Biochemist: The starting design is an antibody Fv against a bacterial RNA-binding S4 domain-containing protein.

Target: MPESGKSFNFEKTVPMRTFTLSGYPYIQLNQLMKLLGLAETGGEANLEITSGHVKVNGQVELQKRKKLFPGDRVDFNSETIIIAGE

Starting design: VH: EVQLVQSGAEVKKPGESLKISCKGSGYTSTDYEYGWVRQMPGKGLEWMGLIYLLNSYTEYSPSFQGQVTISADKSITTAYLQWSSLKASDTAMYYCARLEGSDSDTFESWGQGTLVTVSS VL: DIVMTQTPLSSPVTLGQPASISCRSSQSLVGILGKTYLSWLQQRPGQPPRLLIYEASKRFSGVPDRFSGSGAGTDFTLKISRVEAEDVGVYYCMQDLEIPFTFGGGTKVEIK

A model of the two together, with the target as the first chain:
């Protein structure tokens, strides 16, 4: 067991990733998926989104060019991505 | 070689319905987006919306949302633009254009245009 | 919506001389992945538009090398190094960074 924090559930703390916009006002959903390797190609990303396999803020998102702002949450394939401004 | 062939010119009266088509040929993939662009007489170009042929997902310009319907029949690689009730202000040339695939939003191929004339 | 502003409105050019067309966007067209979402289209009289330049500076297949695009961010230029009779028409810049996609107002190139 880890040296500390016994009974700590890694599943509650591990599946989340943070994407930092680094000065850009937003990222489009399909761009995010390609950039983070959640899909191997842009076409794969577009298909996953338009087929209803991606959620934004808890709801299925069909718009491949959906703008994602700081605070937005994306869920796909057991992964969660949180969008951060800086 | 990809070709986009549009349906022929239309002369209509206000209030009539209309559905025009854009058929892709020379390629059998449905992994494309088809866009519709309006050009009013003597004016510039206006993007109306697009459709992803594979699953018929559509996106509209806010200016055209609720004004037209974009649809497709992927079995014959054809996109459609439809009005339920034409207005005289719908008189224009309508182009379809195809956006290449997964990583491109570039209008690489254009149809020949369909002239729609709406007059009383 | 991203506003695309073209200048000049009309560009009469002596055959064989250069032409230069400017396009300005109301916001940067550089996406987060580094791609510039700016295209140039040519519309010859009585014909549909055709793609000339994409990603600000890349010539589309079959486009003569006398056409070149440049610029970054919000300011873009299309140049024709030596205007030929077949270059008469209206040229449009277009952004496809975000919906709605938008076009510049057009620049008419004509031989004087």
């Amino acid at each position: 067991m880890p040296e500390s924090g016994k009974s700590f559930n890694f599943e509650k703390t591990v599946p989340m990733r943070t994407f930092t916009l680094s000065g850009y006002p937003y990222i489009q959903l399909n761009q995010l998926m390609k950039l983070l390797g959640l899909a191997e190609t842009g076409g794969e990303a577009n298909l996953e989104i338009t087929s209803g396999h991606v959620k934004v803020n808890g709801q299925v998102e069909l718009q491949k060019r959906k703008k994602l702002f700081p605070g937005d949450r994306v869920d796909f394939n057991s992964e969660t991505i949180i969008i951060a401004g800086e | 070689e990809v070709q986009l062939v549009q349906s022929g010119a239309e002369v209509k009266k206000p209030g009539e319905s209309l559905k025009i088509s854009c058929k892709g040929s020379g390629y059998t993939s449905t992994d494309y987006e088809y866009g519709w662009v309006r050009q009013m007489p003597g004016k510039g170009l206006e993007w109306m919306g697009l459709i992803y042929l594979l699953n018929s997902y559509t996106e509209y310009s806010p200016s055209f949302q609720g004004q037209v319907t974009i649809s497709a029949d992927k079995s014959i690689t054809t996109a459609y633009l439809q009005w339920s009730s034409l207005k005289a202000s719908d008189t224009a040339m309508y182009y379809c254009a195809r956006l290449e695939g997964s990583d491109s939003d570039t209008f690489e191929s254009w149809g020949q245009g369909t002239l729609v004339t709406v007059s009383s | 919506d991203i506003v695309m502003t073209q200048t000049p409105l009309s560009s009469p050019v002596t055959l064989g001389q250069p032409a230069s067309i400017s396009c300005r966007s109301s916001q940067s067209l550089v996406g987060i992945l580094g791609k510039t979402y700016l295209s140039w289209l040519q519309q010859r009289p009585g014909q549909p538009p055709r793609l000339l330049i994409y990603e600000a500076s890349k010539r589309f297949s079959g486009v003569p090398d006398r056409f070149s695009g440049s610029g970054a961010g919000t300011d873009f230029t299309l140049k024709i190094s030596r205007v030929e009779a077949e270059d008469v028409g209206v040229y449009y810049c277009m952004q496809d960074l975000e919906i709605p996609f938008t076009f510049g107002g057009g620049t008419k190139v004509e031989i004087k």

With each chain numbered sequentially, how does the antibody sit?

Structural biologist: Its acidic residues meet basic ones on the target: heavy E33 pairs with K64 and R65, heavy D103 with K34, heavy D105 with R65, and light E98 with K67. Light I32 rests against target F19, Y24, I27 and Q31, while CDR-H2 covers target L47 and T50. All structures and binding outcomes here are computational estimates, not measurements.

Biochemist: Would a variant with heavy L54I + light D96G lose grip on the target?

Structural biologist: No, its predicted grip tightens, so it becomes the reference, the design that further mutations build on. Heavy position 54 switches from target L47 to T50, while light position 96 has no steady contact either way. Heavy E59 gains a hydrogen bond to target Q63, and target R65 trades heavy D105 for the backbone of heavy S104. Neither mutation can take sole credit.

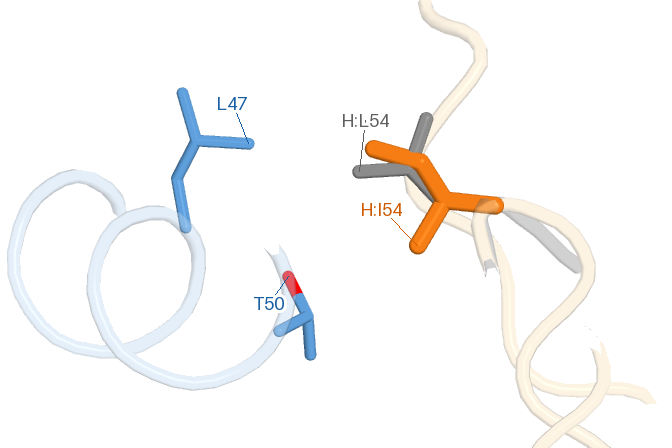
Heavy L54I near target L47 and T50, with the old binder overlaid on the new pose, the old side chain gray, the new orange and target residues blue. Each close-up shows one of several predicted models, with close polar atoms joined by dashes; a bond that most other predictions lack is treated as absent in the text.

Biochemist: Does heavy E33Q + light I99Q hurt binding?

Structural biologist: Yes, predicted binding suffers badly. No reliable pose emerges, but glutamine lacks the charge that paired heavy E33 with target K64 and R65, a plausible cost. The light isoleucine that lay against R65 is also gone.

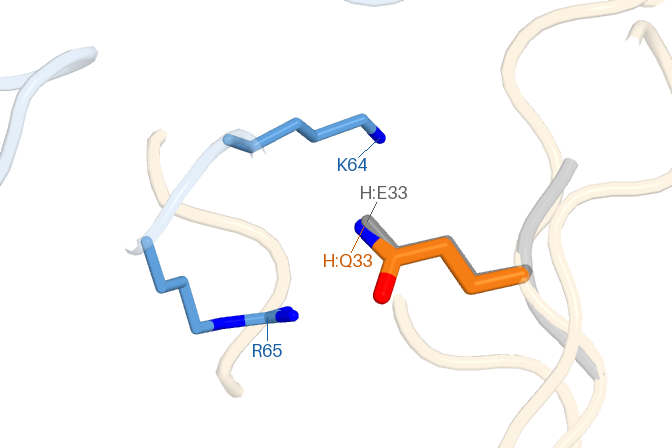
Heavy E33Q overlaid on the earlier pose, beside target K64 and R65.

Biochemist: Does light G31A + Y37K bind more tightly than the reference?

Structural biologist: No, computed binding is essentially unchanged, and the reference stays. Neither new residue makes steady contact. Light Y37's hydrogen bond to target Q31 disappears, so it may be dispensable, or offset by heavy D105 regaining target R65.

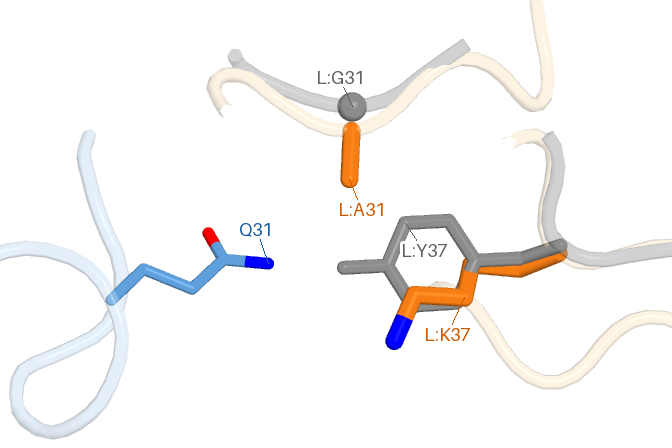
Light Y37K and G31A with target Q31.

Biochemist: Is heavy E33Y + S102E going to bind worse?

Structural biologist: Yes, it is predicted to. Heavy E102 gains a salt bridge to target K34, replacing a backbone hydrogen bond to target N46. Heavy Y33 lies against target N46 and K64 but cannot keep glutamate's salt bridges, which may outweigh that gain.

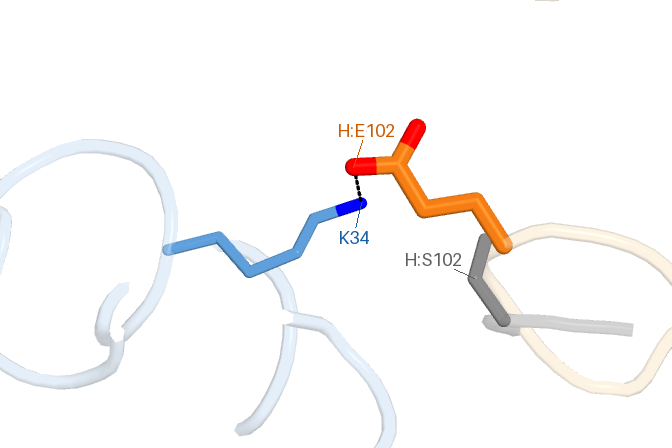
Heavy S102E beside target K34.

Biochemist: Is binding impaired by heavy D103Y + light E98Y?

Structural biologist: Yes, modelled binding is impaired, and the pose is uncertain. These carboxylates paired with target K34 and K67 respectively, and bulky, neutral tyrosines probably make poorer partners for the lysines.

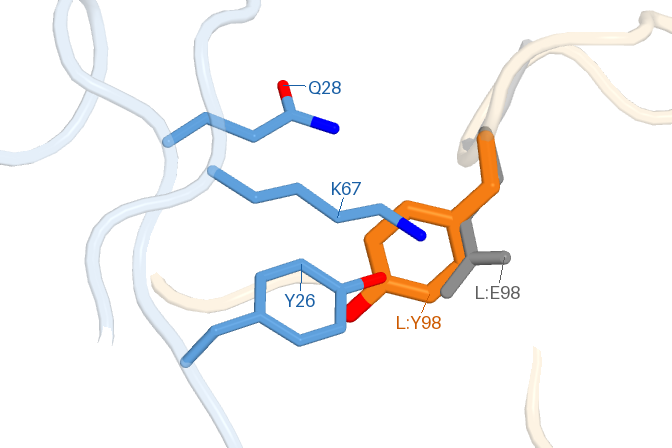
Light E98Y overlaid on the earlier pose, near target Y26, Q28 and K67.

Biochemist: Would heavy E33R + light I32T loosen the grip?

Structural biologist: Yes, the expected grip loosens greatly. Without a dependable pose, the reasons are inferred: arginine brings positive charge toward target K64 and R65, while threonine offers less hydrophobic surface to target F19, Y24 and I27.

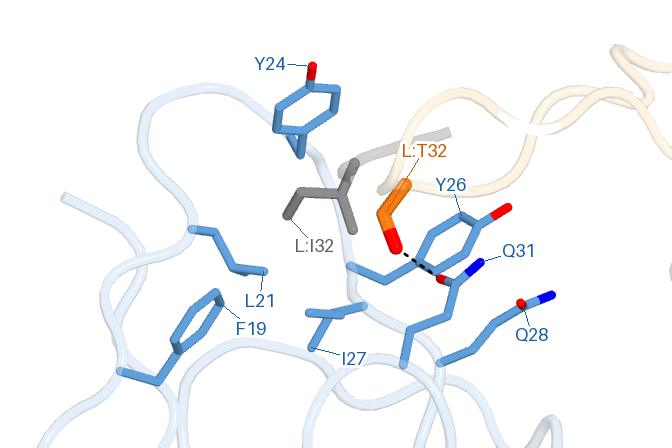
Light I32T with target F19, Y24, I27 and Q31.

Biochemist: Does light I32M + F101Y hurt binding?

Structural biologist: Yes, it hurts in the prediction, although light Y101 gains a hydrogen bond to target R65. Light M32 keeps the hydrophobic contacts but loses target Q31, and heavy E59 lets go of target Q63. Flexible methionine may fit this patch less snugly.

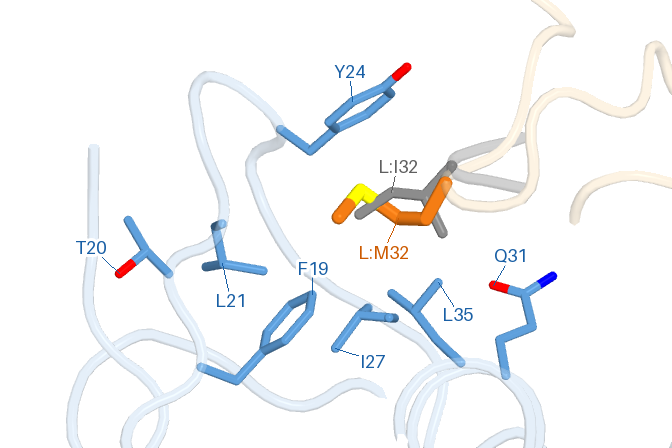
Light I32M among target F19, Y24, I27 and Q31.

Biochemist: Does heavy D31T + light L33Y bind more tightly than the reference?

Structural biologist: No, predicted binding is weaker. Heavy D31 only grazed target K64, and threonine makes no steady contact. Light L33 touched target Q31, K34 and L35, whereas tyrosine keeps just L35, so its ring may suit that helix less well.

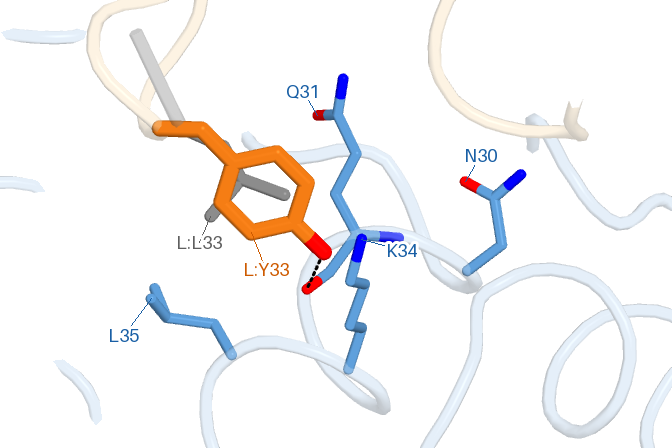
Light L33Y beside target Q31, K34 and L35.

Biochemist: Is heavy Y52R + light E98A going to bind worse?

Structural biologist: Yes, far worse by the computation, with no trustworthy pose. Heavy Y52 lay against target T50 and K64, where arginine could meet repulsion. Alanine cannot reproduce light E98's hydrogen bond to target Y26 or its salt bridge to K67.

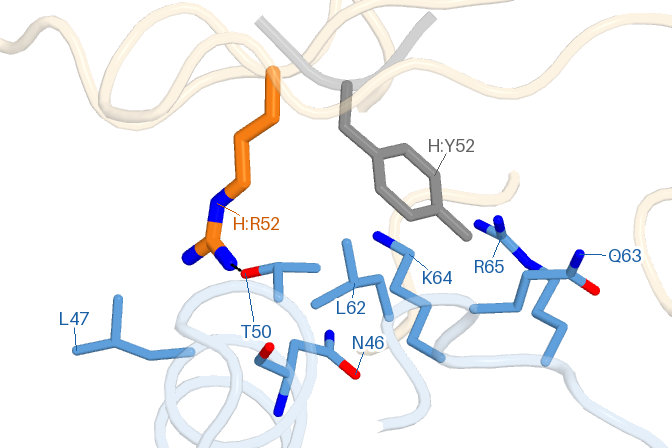
Heavy Y52R near target T50, K64 and R65.

Biochemist: Is binding impaired by heavy E33Q + D103W?

Structural biologist: Yes, severely, in the prediction. The pose is unresolved, but these mutations remove acids that paired with target K64, R65 and K34, probably weakening separate anchors at once. Tryptophan's bulk may add to the cost.

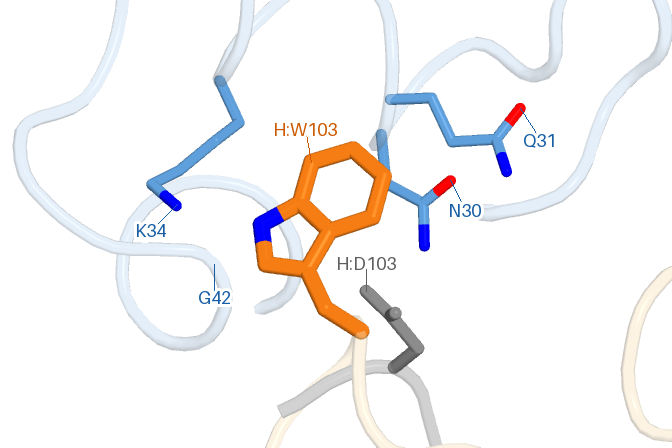
Heavy D103W near target K34 and G42.

Biochemist: Would heavy E33Y + S102G lose grip?

Structural biologist: Yes, the modelled grip loosens. Heavy G102 preserves the backbone hydrogen bond to target N46, while heavy Y33 touches target K64 without a salt bridge. Both variants carrying heavy Y33 fall behind, which implicates the lost acid, though neither isolates it.

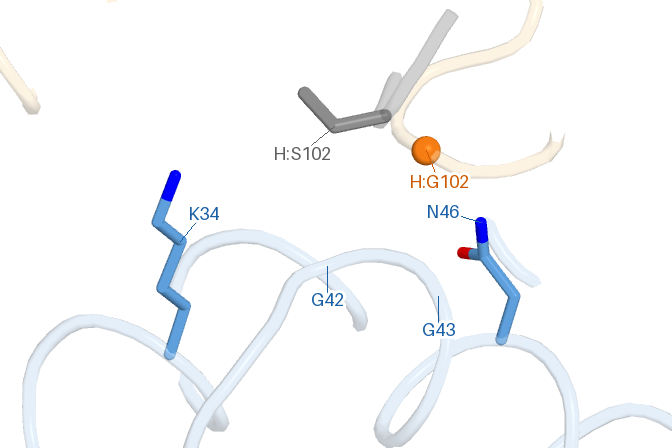
Heavy S102G with target G42, G43 and N46.

Biochemist: Does light L33K + I99L hurt binding?

Structural biologist: Yes, it is expected to. Light L99 rests on target R65 as isoleucine did. Light K33 still touches target L35 but puts a positive charge near target K34, so repulsion is a likely contributor.

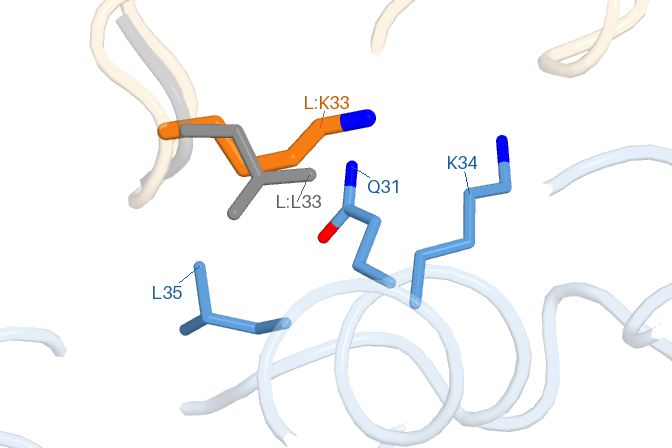
Light L33K beside target Q31, K34 and L35.

Biochemist: Does light I32F + I99D bind more tightly than the reference?

Structural biologist: Yes, predicted binding is tighter, and this becomes the reference. Light F32 keeps target F19, Y24 and I27, reaches L35, and hydrogen-bonds to Q31 through its backbone. Light D99 turns simple packing against target R65 into a salt bridge. The pose shifts: heavy E33 gives up R65, and heavy Y52 moves from target K64 to N46 and L47. Both the larger hydrophobic surface and the new charge pair could help.

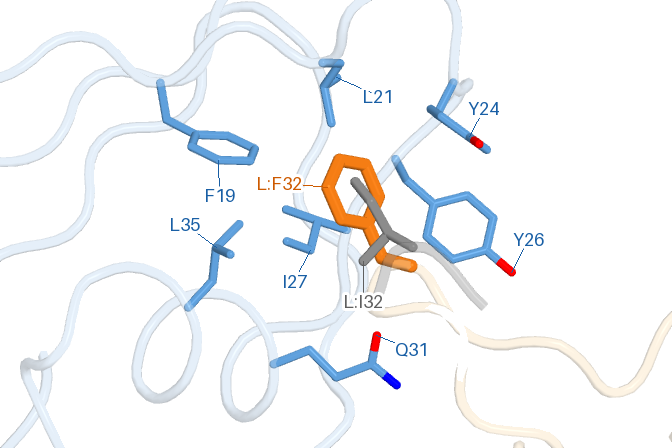
Light I32F among target F19, Y24, I27, Q31 and L35.

Biochemist: Is light G31D + G96D going to bind worse?

Structural biologist: Yes, worse in the model. Light D31 presses on target Q31, which glycine only brushed, and Q31 loses its hydrogen bonds to light F32 and Y37, suggesting crowding. The restored light D96 finds no steady partner.

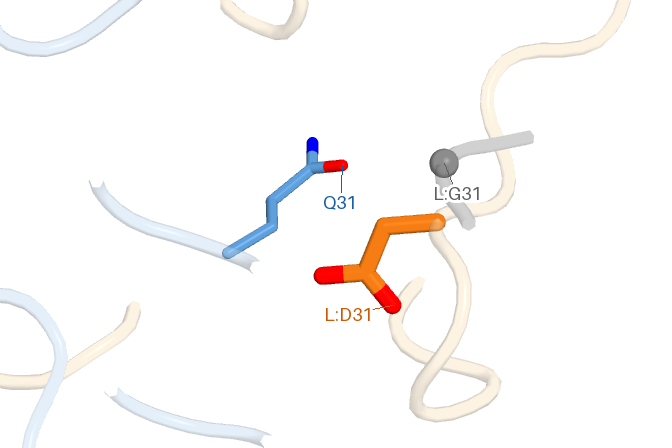
Light G31D beside target Q31.

Biochemist: Is binding impaired by heavy Y52N + N55H?

Structural biologist: Yes, computed binding is impaired. Both new residues hydrogen-bond to target T50, and heavy H55 also bonds to target S51. But heavy N52 lacks tyrosine's reach across target N46 and L47, and polar contacts may not replace that packing.

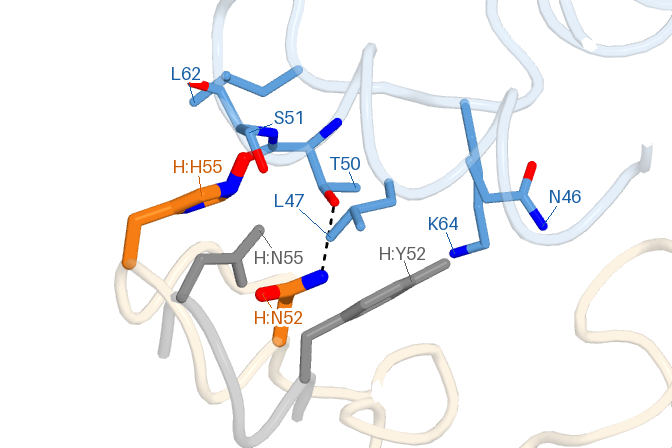
Heavy N55H and Y52N near target N46, L47, T50 and S51.

Biochemist: Would heavy S102K + light G96E loosen the grip?

Structural biologist: Yes, the predicted grip loosens. Heavy K102 keeps the backbone hydrogen bond with target G43 but loses the one with G42. Light E96, like glycine, only skims target R65. These small contact changes leave the cause unclear.

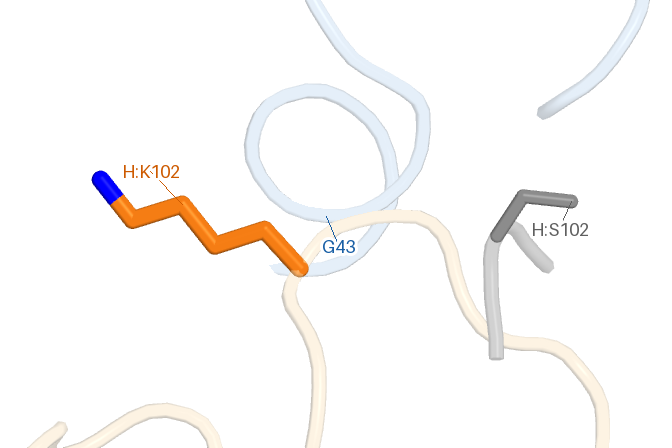
Heavy S102K beside target G43, with the old binder overlaid on the new pose.

Biochemist: Does heavy S104D + light V30R hurt binding?

Structural biologist: No, it is predicted to help, and both mutations join the reference. Heavy D104 hydrogen-bonds to target N46, which serine hardly reached, and heavy D103's backbone now bonds there too. That may steady CDR-H3 against the helix. Light position 30 has no steady contact before or after, though an indirect contribution remains possible.

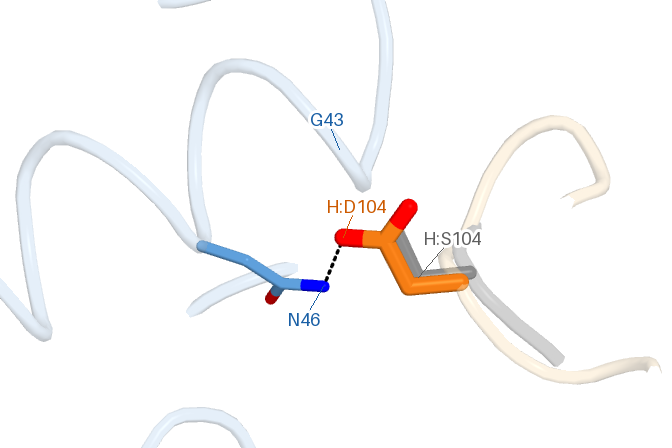
Heavy S104D with target G43 and N46.

Biochemist: Does heavy S102L + light G31S bind more tightly than the reference?

Structural biologist: No, modelled binding is weaker. Heavy L102 keeps its backbone bonds and adds contact with target T41, while light S31, like glycine, only grazes target Q31. However, backbone hydrogen bonds from heavy D103 to target N46 and light F32 to Q31 disappear, perhaps costing more than the added packing returns.

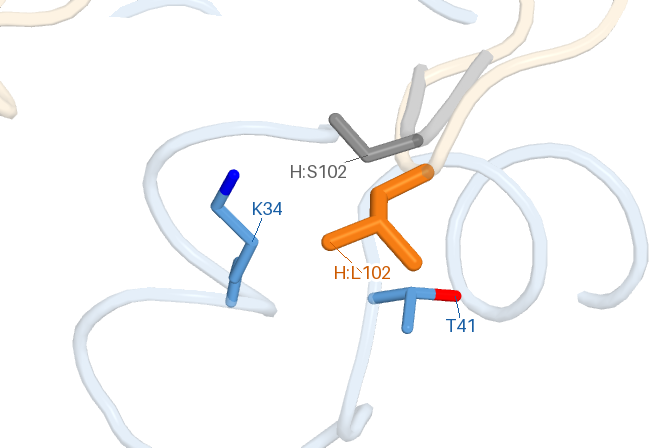
Heavy S102L near target K34 and T41.

Biochemist: Which design comes out best overall?

Structural biologist: The one carrying heavy L54I + S104D and light V30R + I32F + D96G + I99D. It is predicted to bind far better than the start, with a confidently modelled interface.

Final design: VH: EVQLVQSGAEVKKPGESLKISCKGSGYTSTDYEYGWVRQMPGKGLEWMGLIYLINSYTEYSPSFQGQVTISADKSITTAYLQWSSLKASDTAMYYCARLEGSDDDTFESWGQGTLVTVSS VL: DIVMTQTPLSSPVTLGQPASISCRSSQSLRGFLGKTYLSWLQQRPGQPPRLLIYEASKRFSGVPDRFSGSGAGTDFTLKISRVEAEDVGVYYCMQGLEDPFTFGGGTKVEIK

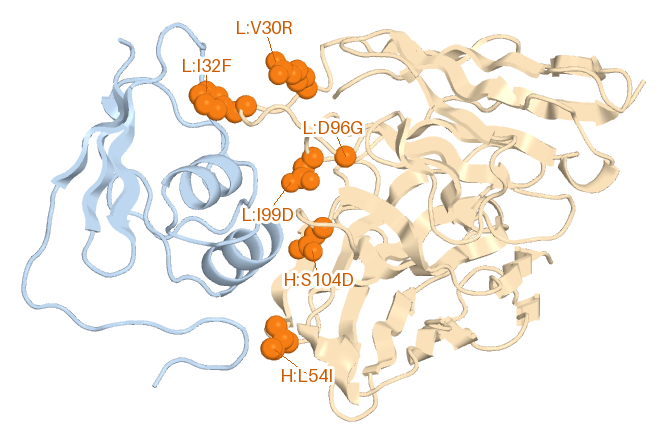
The whole final complex, with the target pale blue, the binder pale orange and side chains that differ from the start as orange spheres.

Biochemist: So what does this target want from a binder?

Structural biologist: The predictions favor acids facing its basic residues: heavy E33 and E59 at target K64, heavy D103 at K34, light D99 at R65 and light E98 at K67. They favor aromatic light F32 on the target's F19, Y24 and I27 patch, aliphatic light L33 against target K34 and L35, and heavy Y52's ring on target L47. Small polar residues supply hydrogen bonds, with heavy S102's backbone at target G42 and G43, heavy D104 at N46, and heavy N55 at T50 and S51.

Because the mutations come in pairs, rules for single positions remain inferences. Still, the predictions argue against removing the paired acids, placing positive charge beside the target's lysines, or crowding target Q31, and against adding a contact at the expense of existing salt bridges or backbone hydrogen bonds.